# Mutating an antibody Fv against a head decoration protein

## The starting design

The starting design was an antibody Fv that sat mostly on loops of the head decoration protein from Odoribacter splanchnicus. Every structure and binding outcome here was computed, and none was measured.

Target: MTVVNLVNEPQGVITGNDNIVIVNYFDGIRGGRSLDLTGYTEKFVKAGHILIETSDGKIQPLPVSEEAYTPLGNESASKYYGVLVATIPASKPFAAIMTRGTINPKAAPYTMSAELIAALKTALPLIDYQED

Starting Fv: VH: EVQLVESGGGVVQPGGSLRLSCAVSGFTSSFIVLHWVRQAPGKGLDWVSLIRWDLGITYYADSVKGRFTISRDSSKNSLYLQMNSLRTEDTALYYCAKNPEPTPGSSNLGMDIWGQGTMVTVSS VL: DIQMTQSPSSLSASVGDRVTITCRASQSIDIKLNWYQQKPGKAPKLLIYVASKLQSGVPSRFSGSGSGTDFTLTISSLQPEDFATYYCQQTESKTKTFGPGTKVDIK

In silico complex, binder last:
Amino acid sequence: MTVVNLVNEPQGVITGNDNIVIVNYFDGIRGGRSLDLTGYTEKFVKAGHILIETSDGKIQPLPVSEEAYTPLGNESASKYYGVLVATIPASKPFAAIMTRGTINPKAAPYTMSAELIAALKTALPLIDYQED
Amino acid sequence: EVQLVESGGGVVQPGGSLRLSCAVSGFTSSFIVLHWVRQAPGKGLDWVSLIRWDLGITYYADSVKGRFTISRDSSKNSLYLQMNSLRTEDTALYYCAKNPEPTPGSSNLGMDIWGQGTMVTVSS
Amino acid sequence: DIQMTQSPSSLSASVGDRVTITCRASQSIDIKLNWYQQKPGKAPKLLIYVASKLQSGVPSRFSGSGSGTDFTLTISSLQPEDFATYYCQQTESKTKTFGPGTKVDIK
């Protein structure tokens, strides 16, 4: 399943964009990973958010500035890890992570620059990007 | 480390134009966010504009929208503020300021590095 | 633009006093609020970001709290170097509006 849809809404989670940004899910990290959300200020981590692994093995959302992702610099000790499959509350940071599949970058939670997409194609070669 | 030095302030008549510069040294990343913030004599801080360097994303305060243009020149490591149709209420000390490196998922950082400011006086 | 107000506009206090400054936003800004200190003739200095996180190098006597529309900066034991003007700033919207400032003077 590429998107978890909670349409019965007893838990109040709106996930309608998840199946737009996650076009195809082919493979990922079974059992998920706990995210390190130190410094994270939003109530949710939204499907399509790019995930990184720090040098000490923590998994974090890729930083955002002014509604656009900030690519990892060339000297960064962190690495691109995968893509968040389903929107999760920051209070329960258990992430289903895609490593093979297709995303729609225009539906991503934040702007994905051409520089970022080029870096992701190298670092996560099993992720494909929906074109027009 | 990163230093910001403003220049280009001066005295100008209402309706005039002026271009401010902010020289950025110690520049280590193209992903920085830079701001202009002004302060009229004896008054509080007034946010003017920002640019995200790499993407050229810009935002403006309503009071300056359409009159001021923020820009950058990577070859000179410089931030600019082109100010047109100046009014007496634009009289202020103009600061250049920078956000720190963003934290995971956060776009709501403060401005940790500031310049000394350059004074703009708009008077008849 | 989101309007920010601060209270009081000024206060007088003695060294060692507990000082509380409030900031109110015209609409919810969640926790997207910063606090700055400014001394005469100097650029502002960032103290607190995202309502409650202490900037590196800022003494632990400074603290921030609040969410939504109401926020507080507290100085637990005022020191001589803390006499300054304090500004809040919201970053919820594209326009990063400051409050009008609170001047803290020596009594």

Binder residues are marked VH or VL and numbered sequentially along each chain; unmarked residues are the target's.

VH V33, L50 and Y59 surrounded the target's E66, which formed a salt bridge with VL K96. VH R52 hydrogen-bonded to the nearby backbone of S65, A68 and Y69. CDR-H3 lay along Q60 to V64, while VL met T41 and E42.

## VH N99L and P102A

The first candidate carried VH N99L and P102A. The asparagine had grazed E66, and the proline had rested on T70. When both mutations were introduced, the predicted complex was about as tight as before. The leucine found no stable partner, while the alanine kept T70 and added P63. Small contact changes elsewhere brought no net benefit, and the starting design remained the incumbent.

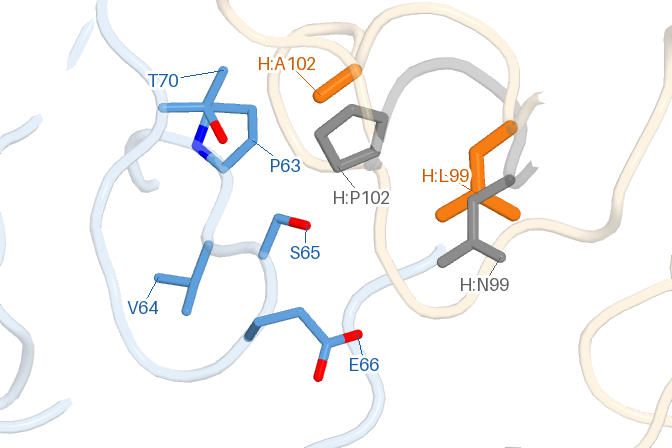
VH P102A and N99L beside target P63, E66 and T70, with old side chains gray, new ones orange and target residues blue. Only one of the repeated predictions is pictured each time, with dashes for its possible hydrogen bonds; a bond that most other predictions lack is treated as absent in the text.

## VH T103S, P104G, S106R and N108F

Of these four positions, only VH P104 had been well seated, against Q60 and P61. The sequence containing the mutations was predicted to bind with much the same tightness and was set aside. None of the new residues did more than brush the target, suggesting that the proline's packing was dispensable.

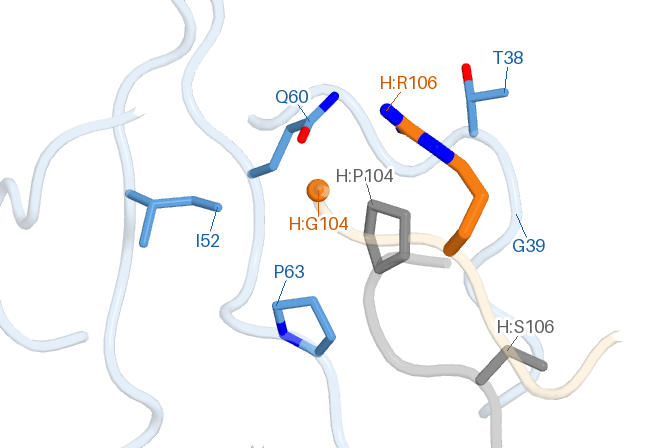
VH P104G and S106R near target T38, G39, Q60 and P63, with the old binder overlaid on the new pose.

## VH I57Y, P102Y, G105S and S107D

VH P102 had lain against T70 and VH S107 against V64; the other two made only glancing contacts. With these four mutations, predicted binding weakened sharply. No reliable pose emerged, so contacts could not explain the loss. Tyrosine bulk, or an aspartate near an acidic loop, may have contributed.

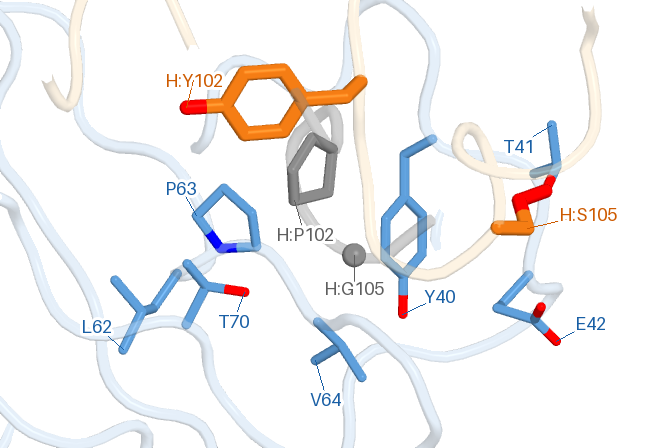
VH P102Y and G105S with target T41, P63, V64 and T70.

## VH R52Q, P102A, G105R and N108M

VH R52 had supplied hydrogen bonds to three backbone positions, and VH P102 had touched T70. The glycine and asparagine had skimmed the T41 region. Engineered into the incumbent, these mutations greatly loosened modelled binding and left the pose uncertain. Losing the arginine's bonds was a plausible cause, though no candidate tested that alone.

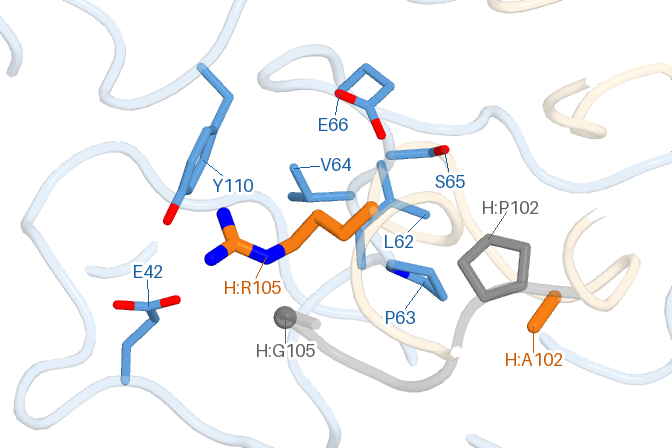
VH G105R and P102A, overlaid on the earlier pose, near target E42 and L62 to E66.

## VH S106I

VH S106 had sat at the fringe of G39 and V64. When isoleucine was introduced, the modelled complex was essentially no tighter or weaker. The new side chain only grazed G39, so its extra hydrophobic surface probably went unused.

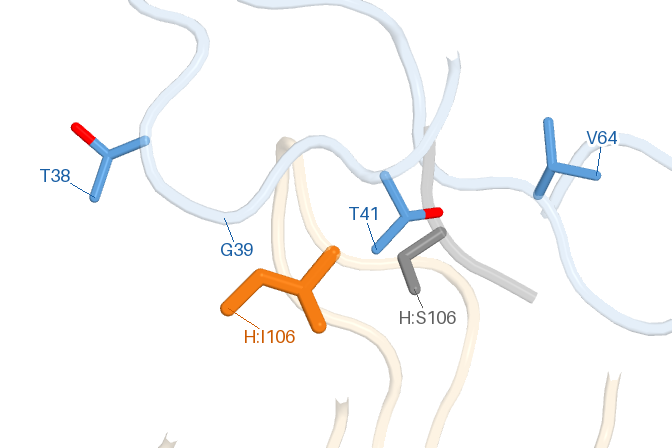
VH S106I near target T38, G39, T41 and V64.

## VH N108Y

VH N108 had lightly touched T41 and E42. The sequence containing VH N108Y bound with roughly unchanged predicted tightness. The tyrosine leaned on E42 and hydrogen-bonded to it, perhaps only repaying the cost of displacing water from that carboxylate. The starting design stayed in place.

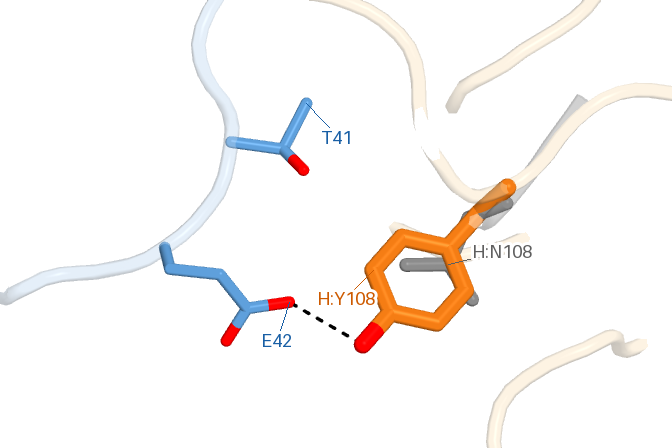
VH N108Y beside target T41 and E42.

## VH F31D and P104L

VH F31 had covered T70, P71 and E115, and VH P104 had covered Q60 and P61. With both replaced, computed binding weakened. The aspartate kept only T70, and the leucine only Q60. Since other candidates tolerated losing this proline, trading an aromatic ring for a negative charge was the likelier cause, though it was not isolated.

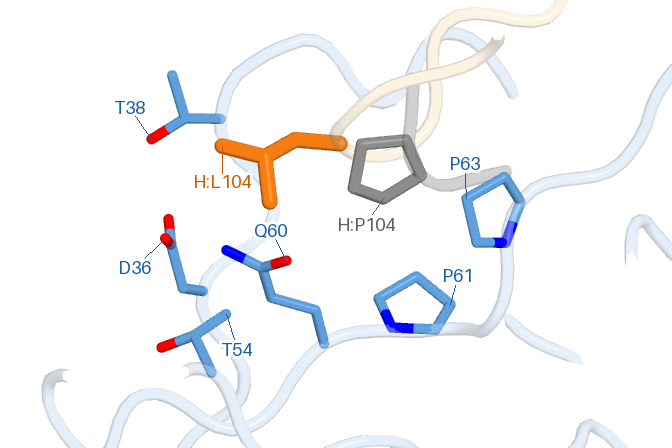
VH P104L among target Q60, P61 and P63.

## VH S107N and VL K94R

VH S107 had rested on V64, while VL K94 had no lasting contact. Engineered into the incumbent, the pair tightened predicted binding, and this candidate became the new incumbent. VL R94 lay against E67 and formed a salt bridge with it, whereas VH N107 merely brushed V64 and E66. The new charge pair looked the likelier source of the gain, but neither mutation was tried alone.

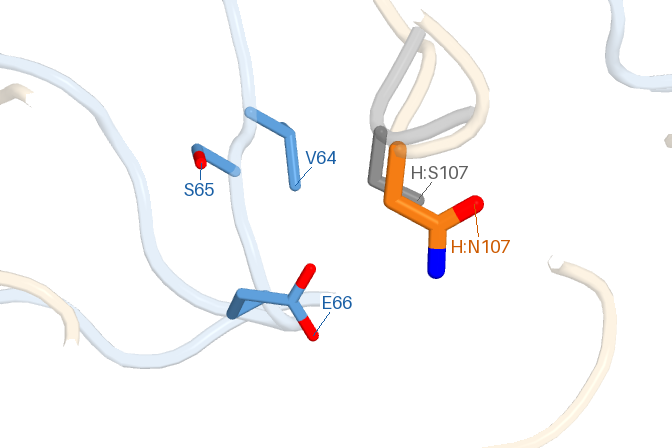
VH S107N beside target V64, S65 and E66.

## VL K32R

VL K32 had formed a salt bridge with E42. When arginine was introduced, the complex was predicted to be about as tight, and the lysine was retained. The arginine made the same bridge, suggesting that either cation served. A few added CDR-H3 contacts made no evident difference.

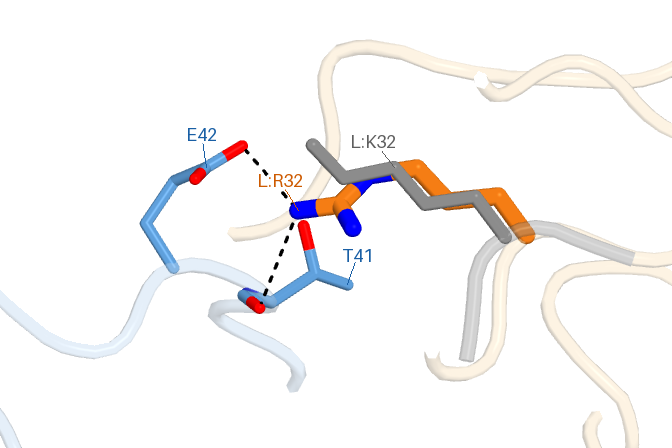
VL K32R beside target T41 and E42.

## VH P104V

In the incumbent, VH P104 sat against P61. The sequence containing valine was expected to bind about equally well and was not kept. The valine met Q60 instead, apparently exchanging one modest contact for another.

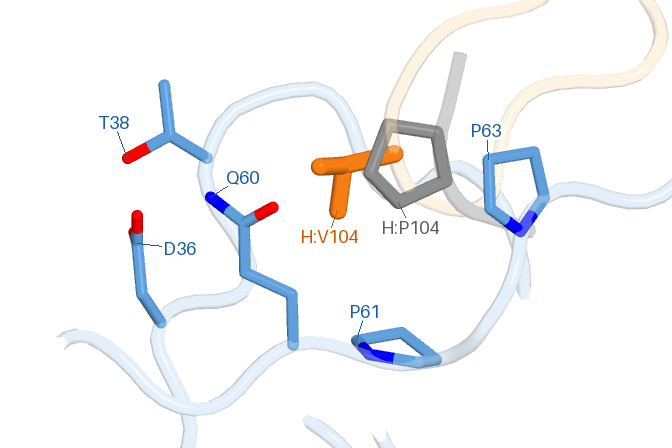
VH P104V near target Q60, P61 and P63.

## VH G105K

VH G105 had hovered between the Y40 to E42 and L62 to V64 stretches, hardly engaging either. With VH G105K, predicted binding improved, and the mutation was carried forward. The lysine formed a salt bridge with D36, lay against T38 and hydrogen-bonded to the backbone of both, while its own backbone bonded to T41. It probably fastened CDR-H3 to a loop previously held only loosely. Serine and arginine here had appeared in much poorer candidates, but each came with three other mutations.

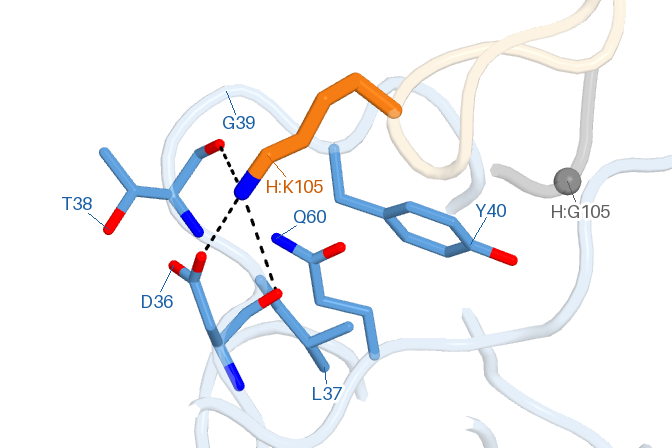
VH G105K with target D36 to Y40, the old binder overlaid on the new pose.

## VH N99R

VH N99 had no persistent contact in the incumbent. Engineered into that design, VH N99R left modelled binding about the same and was not adopted. The arginine hydrogen-bonded to S65 and paired with E66. However, VH V33 lost its contact with E66, VH R52 lost one bond to S65, and VH K105 lost its bond to the D36 backbone, so gains and losses may have cancelled.

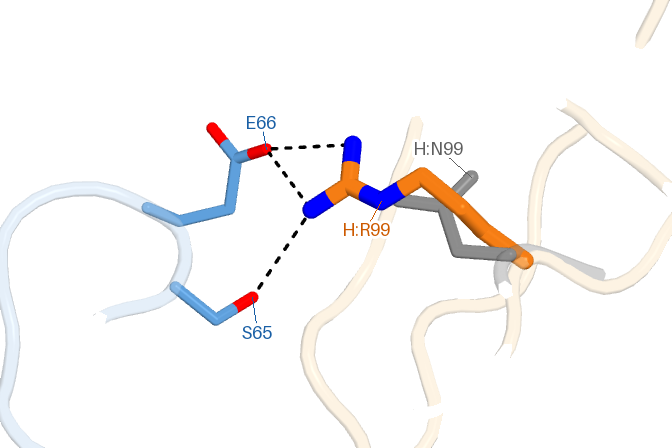
VH N99R beside target S65 and E66.

## VH Y59F, N99R and N107Q with VL K96R

VH Y59 and VL K96 had both engaged E66. VH N107 had touched E42 and V64 and hydrogen-bonded to the target's Y110, while VH N99 lacked a partner. When all four mutations were introduced, the predicted complex was tighter, and this candidate became the incumbent.

VH F59 lay against both E66 and E67. VH R99 and VL R96 each formed a salt bridge with E66, and VH Q107 bonded to that glutamate's backbone while resting on V64 and S65. Because VH N99R alone had been neutral, the gain presumably needed at least one of the other mutations, perhaps to enclose E66 more completely.

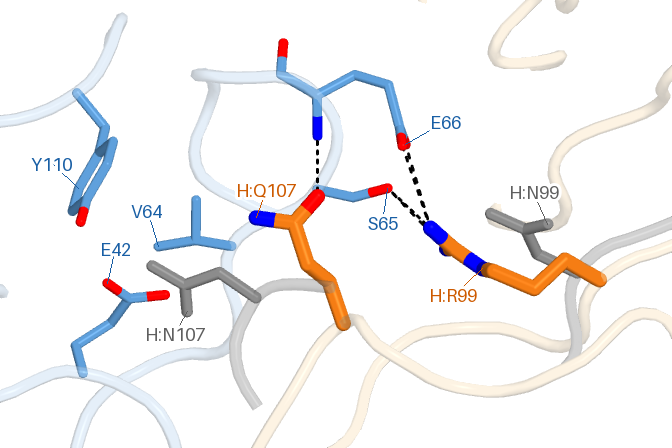
VH N107Q and N99R with target E42, V64, S65, E66 and Y110.

## VH T103Y

VH T103 had only skimmed P63. The sequence containing VH T103Y was predicted to bind far more loosely. The tyrosine contacted P63 and T70 to L72, hydrogen-bonding to the backbone of the latter stretch. But the pose shifted, and VH P102 lost P63, V64 and S65. The ring seemed to gain its contacts by levering CDR-H3 out of its seat.

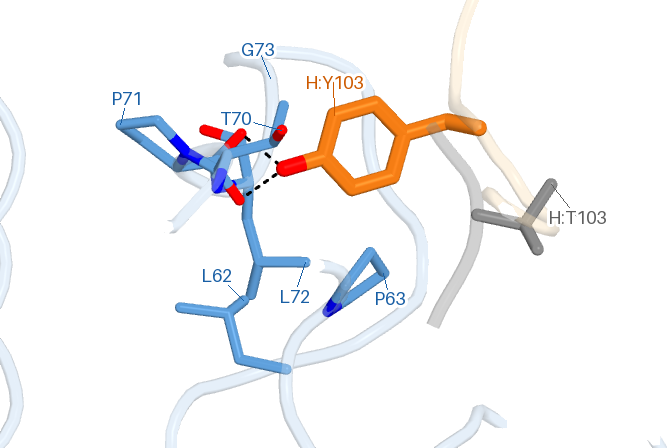
VH T103Y near target P63 and T70 to G73, with the old binder overlaid on the new pose.

## The final design

The best design carried VH Y59F, N99R, G105K and S107Q (by way of asparagine), with VL K94R and K96R. Its predicted binding was far better than that of the starting design, and its interface was modelled with confidence.

Final Fv: VH: EVQLVESGGGVVQPGGSLRLSCAVSGFTSSFIVLHWVRQAPGKGLDWVSLIRWDLGITFYADSVKGRFTISRDSSKNSLYLQMNSLRTEDTALYYCAKRPEPTPKSQNLGMDIWGQGTMVTVSS VL: DIQMTQSPSSLSASVGDRVTITCRASQSIDIKLNWYQQKPGKAPKLLIYVASKLQSGVPSRFSGSGSGTDFTLTISSLQPEDFATYYCQQTESRTRTFGPGTKVDIK

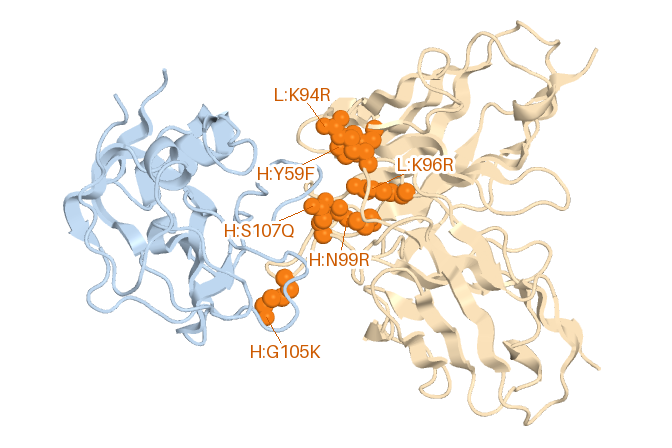
The final complex, with the target pale blue, the binder pale orange and side chains that differ from the start as orange spheres.

## What this target wants

The predictions favored long, positively charged side chains placed to reach the target's carboxylates: VH K105 for D36, VL R94 for E67, VH R99 and VL R96 for E66, and either lysine or arginine at VL 32 for E42. An added salt bridge was not always enough. In the best design, E66 also had hydrophobic walls from VH V33, L50 and F59, while VH R52 and Q107 held the backbone of its loop. An aromatic ring at VH 31 covered T70 and P71, and a compact residue at VH 102 sat between P63 and T70.

The predictions showed little to gain at VH 104, 106 or 108, and they strongly disfavored a bulky tyrosine at VH 103. Less certainly, because the mutations came in groups, they argued against removing VH R52, putting tyrosine at VH 57 or 102, or bringing aspartate to this acidic surface at VH 31 or 107.